Designing a nanobody against a clostridial transcriptional repressor

The starting design is a nanobody that sits mainly against helices of its target, a transcriptional repressor from Clostridia, possibly represented here by one domain.

Target: MWSSEDMIQELRNRGKRITKQRKIMVDVIAAKRTGDFKEIYYEISKKDPAIGQATVYRMLLTLEEIGAIQRIQGYVVNDNYSCISA

Starting nanobody: QVQLQESGGGLVQSGGSLRLSCAASRNILDFVAIGWYRQAPGNQRELVASIFSDGSTLYVDSVKGRFTISRDIAENTVYLQMNSLNPEDTAVYYCKGFLVLRPGSYDYWGKGTQVTVSS

Residues are numbered sequentially along each chain, not by an antibody scheme. The nanobody's Val32, Ala33, Phe52, Lys96 and Phe98 gather around target Tyr57. Its CDR2 lies along target Arg58 and Leu61, while CDR3 reaches target Phe37, Lys38 and Arg71. All structures and outcomes here are computed, not measured in a laboratory. Each design adds substitutions to the incumbent, the best nanobody so far, and is compared with it.

1. Problem: What do A33R in CDR1 and V100T and G104D in CDR3 do together? Solution: They are expected to hurt badly, and no reliable binding pose emerges. Ala33 rests on target Tyr57, Val100 lies against target Phe37 and Lys38, and Gly104 grazes that lysine. Bulky arginine or polar threonine may suit these nonpolar contacts poorly, but the effects cannot be separated.

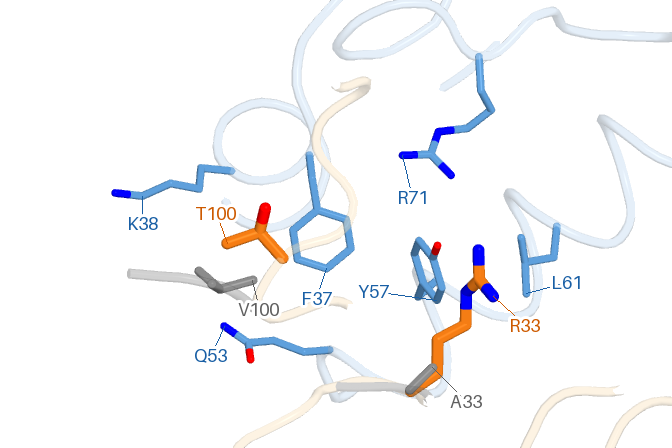
V100T and A33R on the earlier pose near target Phe37, Lys38 and Tyr57, with old side chains gray, new ones orange and target residues blue. These views use one predicted model apiece and draw its polar contacts as dashes; the text counts only contacts that most of the models share.

2. Problem: How do D54S and S56T in CDR2 fare with D107T in CDR3? Solution: This design is expected to hurt greatly, leaving its placement uncertain. In the incumbent, Asp54 brushes target Ala54, Ser56 hydrogen-bonds to target Arg58, and Asp107 forms a salt bridge with target Arg71. Removing two negative charges from a surface facing arginines is a plausible cause.

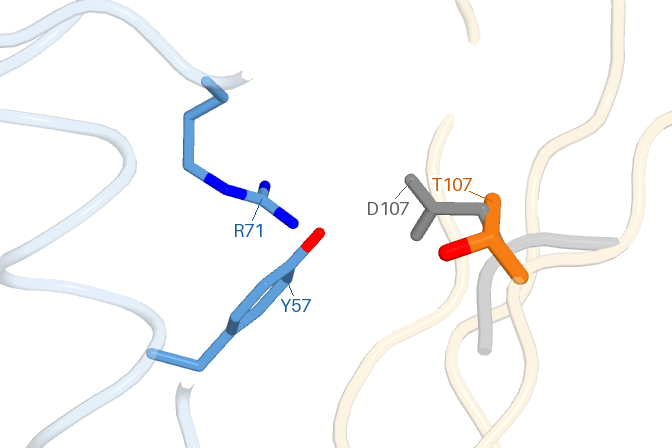
D107T on the earlier pose, with target Tyr57 and Arg71.

3. Problem: What about A33G in CDR1 with L99I in CDR3? Solution: The pair is expected to hurt, and yields no dependable pose. Glycine removes the methyl group touching target Tyr57, while Leu99 has no lasting target contact. Branching near the backbone in isoleucine could alter the loop, but neither substitution can be singled out.

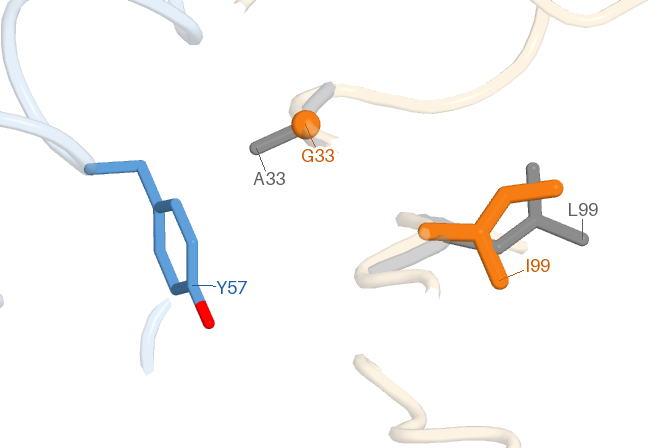
A33G and L99I on the earlier pose, with target Tyr57.

4. Problem: Does CDR2 benefit from S50E and L58Y? Solution: They are expected to hurt severely, with no convincing complex. Ser50 skims target Leu61 and Leu58 presses against it. A charge and a larger ring may both be awkward beside this hydrophobic side chain.

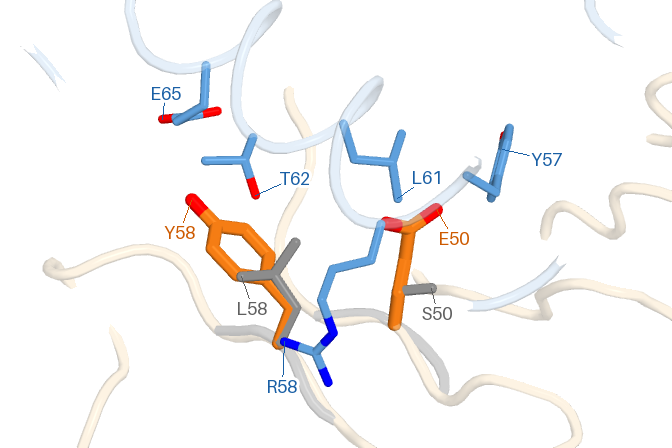
L58Y and S50E on the earlier pose, around target Arg58, Leu61 and Glu65.

5. Problem: What follows from L58F in CDR2 and D107E in CDR3? Solution: The combination is expected to hurt, and its pose is unreliable. Phenylalanine keeps the hydrophobic character facing target Leu61, and glutamate keeps the charge facing target Arg71. Shape or reach may therefore matter at one or both sites.

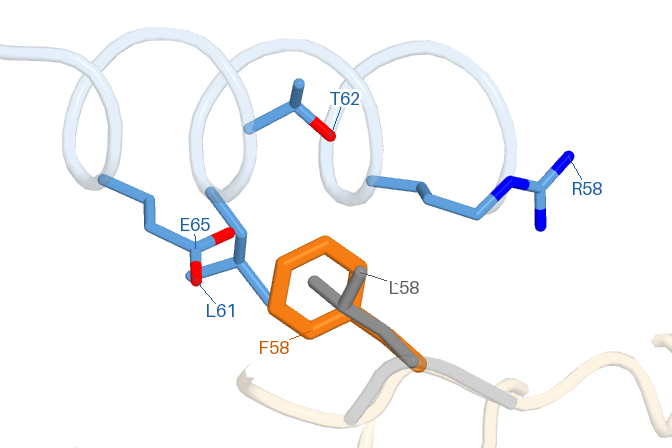
L58F with target Arg58, Leu61, Thr62 and Glu65.

6. Problem: What happens with L101G alone, in CDR3? Solution: It is expected to help, and this design becomes the incumbent. Residue 101 hydrogen-bonds to target Lys38 through its backbone both before and after. The leucine side chain thus seems dispensable, though the contacts do not explain the gain.

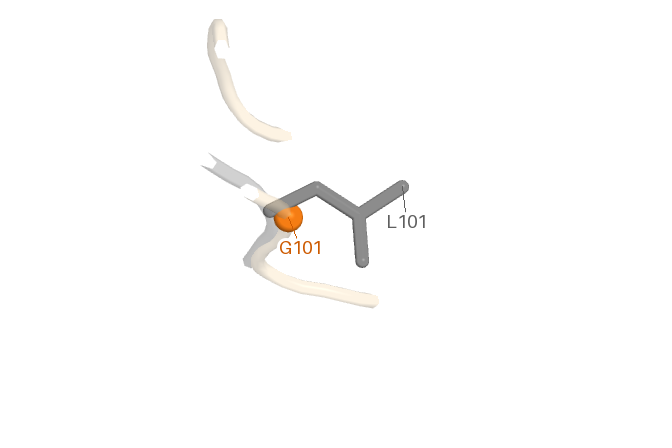
L101G, with no target residue close enough to draw.

7. Problem: How do S56N in CDR2 and G101Q in CDR3 compare? Solution: Together they are expected to help, and both carry forward. Asn56 lies against target Arg58 where serine made a hydrogen bond. Gln101 only grazes target Lys38, giving up the backbone bond. Asparagine may cover the arginine better, but these contacts offer no clear explanation.

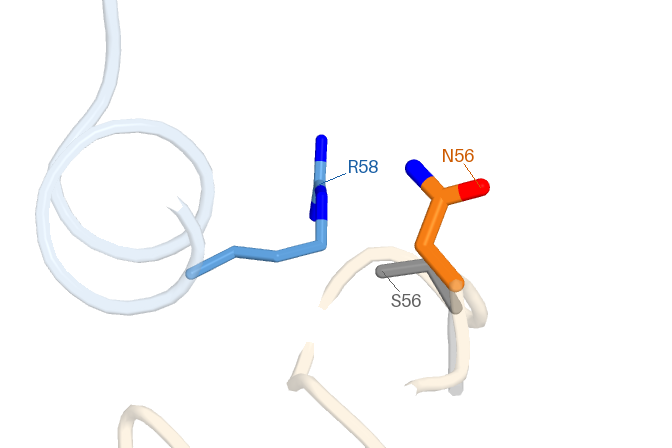
S56N beside target Arg58.

8. Problem: What is the effect of V100Q in CDR3? Solution: This single substitution is expected to hurt badly, and the pose becomes uncertain. The incumbent's Val100 nestles among target Phe37, Lys38 and Gln53. That site probably prefers a compact nonpolar group to a long polar one, consistent with the earlier design containing threonine here.

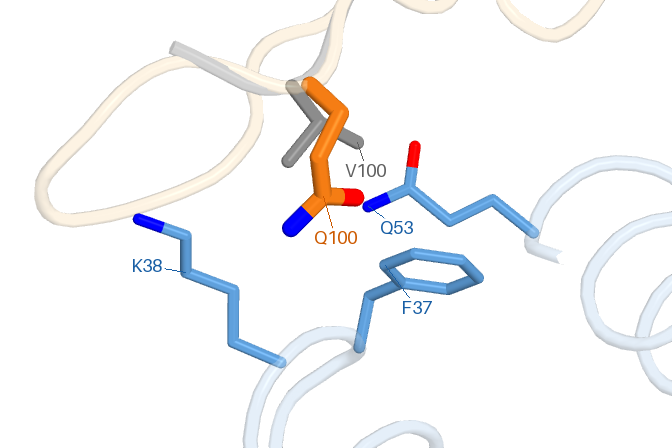
V100Q on the earlier pose, among target Phe37, Lys38 and Gln53.

9. Problem: What does S50D do by itself in CDR2? Solution: It is expected to hurt greatly, with no trustworthy placement. Ser50 makes only slight contact with target Leu61. Burying a carboxylate there would cost it its surrounding water, an explanation that also fits the glutamate variant.

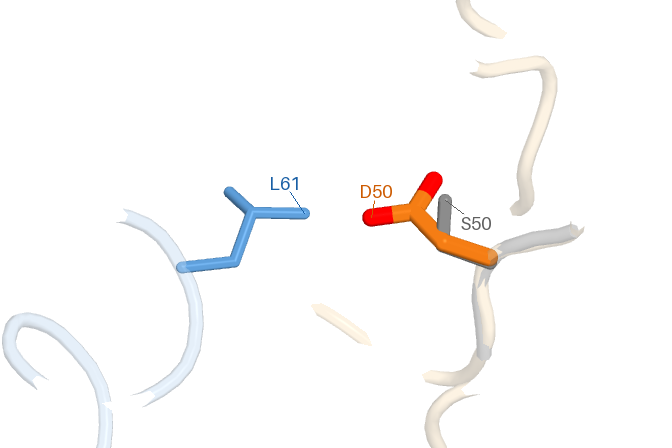
S50D on the earlier pose, beside target Leu61.

10. Problem: How does F98L fare in CDR3? Solution: Leucine here is expected to hurt. It still contacts target Phe37 and Tyr57, and the nanobody's Val32 and Ser105 now reach Phe37, but Val100 loses target Gln53. Phenylalanine's flat ring probably fits these two aromatic partners better.

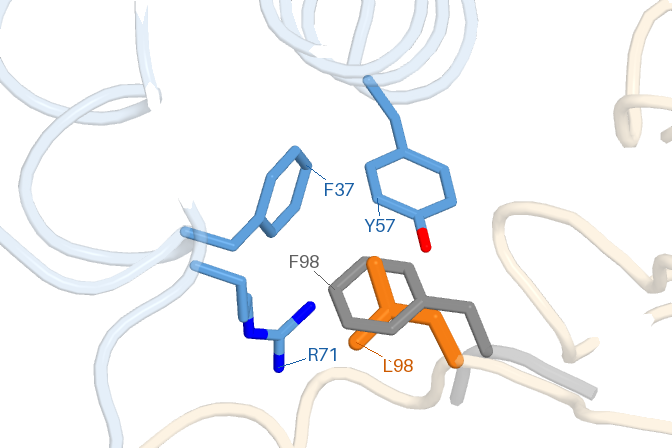
F98L with target Phe37, Tyr57 and Arg71.

11. Problem: What comes of A33G in CDR1 with Q101A and P103L in CDR3? Solution: The trio is expected to help and becomes the incumbent. Ala101 restores the backbone hydrogen bond to target Lys38, which Leu103, like proline, only brushes. Gly33 loosens the contact with target Tyr57. The recovered bond may contribute, though credit cannot be divided. A33G also appeared in design 3, so its companions evidently matter.

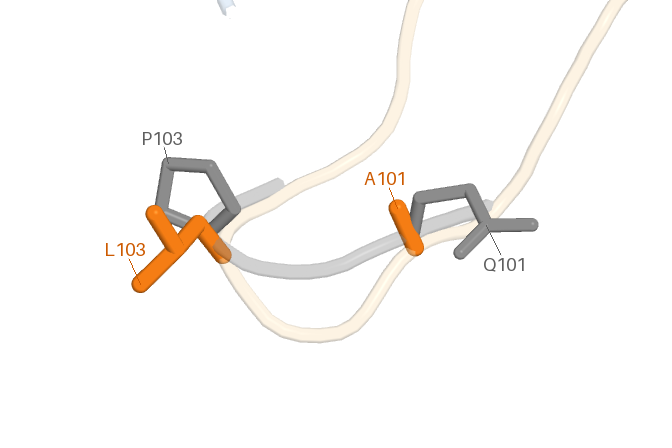
P103L and Q101A, with the old nanobody laid onto the new pose and no target residue close enough to draw.

12. Problem: What about N56E in CDR2 with F98V and L103Q in CDR3? Solution: This set is expected to hurt severely. Glu56 still lies against target Arg58 and Gln103 still skims target Lys38, but Val98 keeps only target Tyr57, losing Phe37. The nanobody's Lys96 loses its hydrogen bond to Tyr57, while Asp54 and Val100 lose their packing on target Ala54 and Lys38, respectively. Shrinking residue 98 is a likely contributor, given the leucine result.

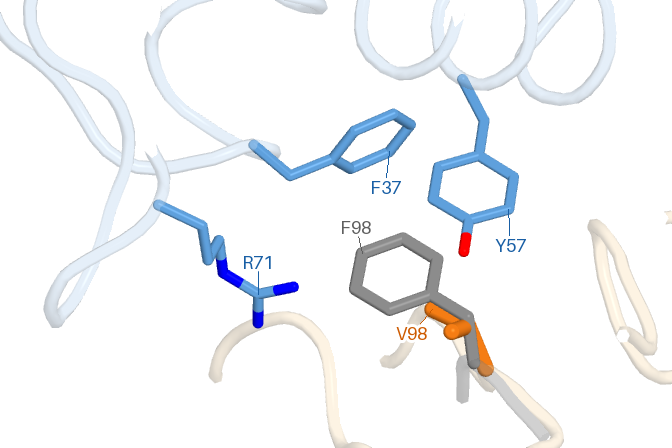
F98V with target Phe37, Tyr57 and Arg71.

13. Problem: How does CDR2 respond to F52L and S53N? Solution: The pair is expected to hurt greatly. Leu52 keeps target Tyr57 and Arg58 but trades Leu61 for Ala54, which residue 53 still only grazes. Target Arg58 loses its salt bridge with Asp54 and its packing with Asn56. New contacts from the nanobody's Tyr37, Leu47 and Thr57, to target Glu64, Leu61 and Arg58 respectively, apparently fail to compensate. The ring of Phe52 may hold CDR2 in register.

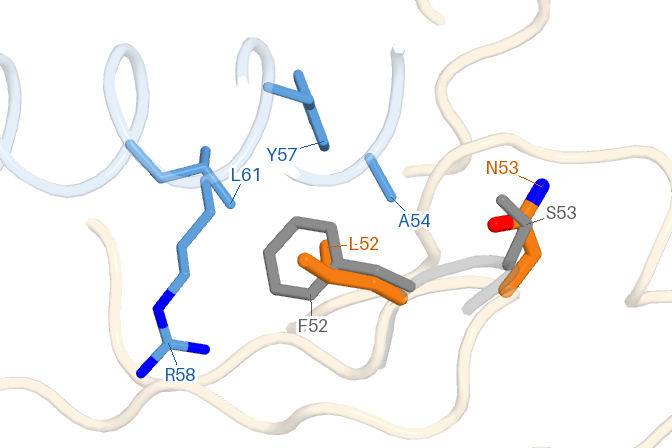
F52L and S53N with target Ala54, Tyr57, Arg58 and Leu61.

14. Problem: What do D107K and Y108D do in CDR3? Solution: They are expected to hurt badly, leaving no credible pose. Lysine replaces the salt-bridge partner of target Arg71 with a like charge, so repulsion is plausible. Tyr108 has no consistent target contact, but replacing it could disturb the loop.

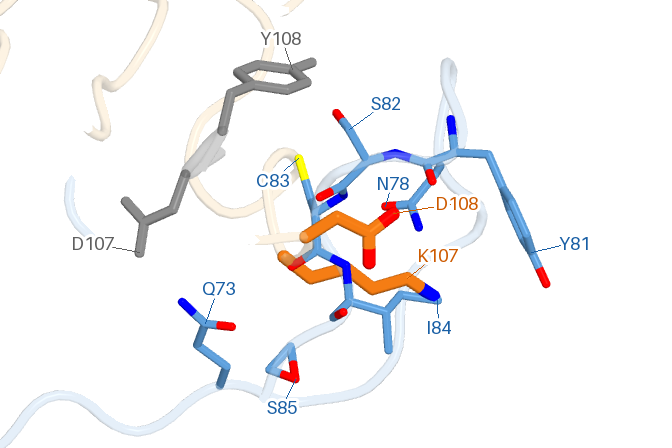
D107K and Y108D on the earlier pose, near target Gln73, Asn78 and Tyr81 through Ser85.

15. Problem: What if G33A and L103P restore two starting residues? Solution: The reversal is expected to hurt. Ala33 regains closer contact with target Tyr57 and Pro103 brushes target Lys38 as leucine does, but the nanobody's Arg102 loses its backbone hydrogen bond to Lys38. Proline may constrain the neighbouring backbone. Since Ala101 remains, it alone does not account for the advantage of design 11.

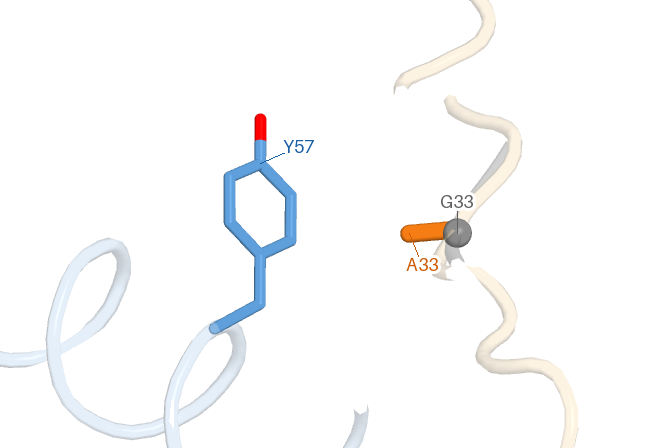
G33A beside target Tyr57.

16. Problem: How does D54E in CDR2 fare with F98W and L103D in CDR3? Solution: These are expected to hurt severely, and no dependable pose results. Asp54 contacts target Ala54 and pairs with target Arg58, Phe98 meets target Phe37 and Tyr57, and Leu103 skims target Lys38. Glutamate or tryptophan may be too large for these fits, though no single cause is established.

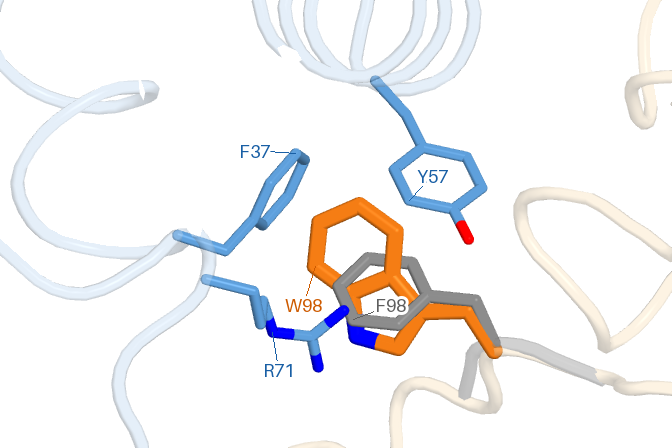
F98W on the earlier pose, with target Phe37, Tyr57 and Arg71.

Design 11 is the best overall. It differs from the start by A33G, S56N, L101A and P103L, and is predicted to bind far better, with a confidently modelled interface.

Final nanobody: QVQLQESGGGLVQSGGSLRLSCAASRNILDFVGIGWYRQAPGNQRELVASIFSDGNTLYVDSVKGRFTISRDIAENTVYLQMNSLNPEDTAVYYCKGFLVARLGSYDYWGKGTQVTVSS

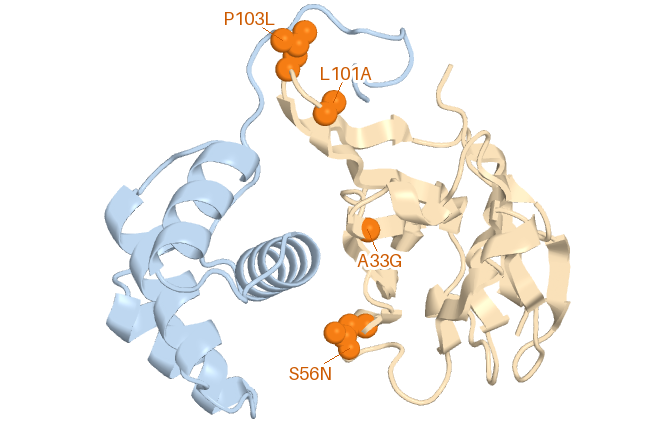
The final complex, with the target pale blue, the nanobody pale orange and side chains that differ from the start as orange spheres.

The predictions favor a binder that covers target Phe37, Tyr57 and Leu61 with closely fitted nonpolar side chains: phenylalanine at nanobody positions 52 and 98, valine at 32 and 100, and leucine at 58. Lys96 adds a hydrogen bond to target Tyr57. Aspartates at 54 and 107 pair with target Arg58 and Arg71, and Asn56 rests against Arg58. Target Lys38 is held by the backbone of nanobody residues 101 and 102, in a design combining Ala101 with Leu103 and Gly33.

The predictions disfavor an acid at nanobody position 50, a long polar side chain at 100, and replacing the ring at 98 with leucine. With less certainty, because other substitutions came along, they also argue against arginine at 33, a smaller residue at 52, aromatic rings at 58, and any tested replacement of the two aspartates.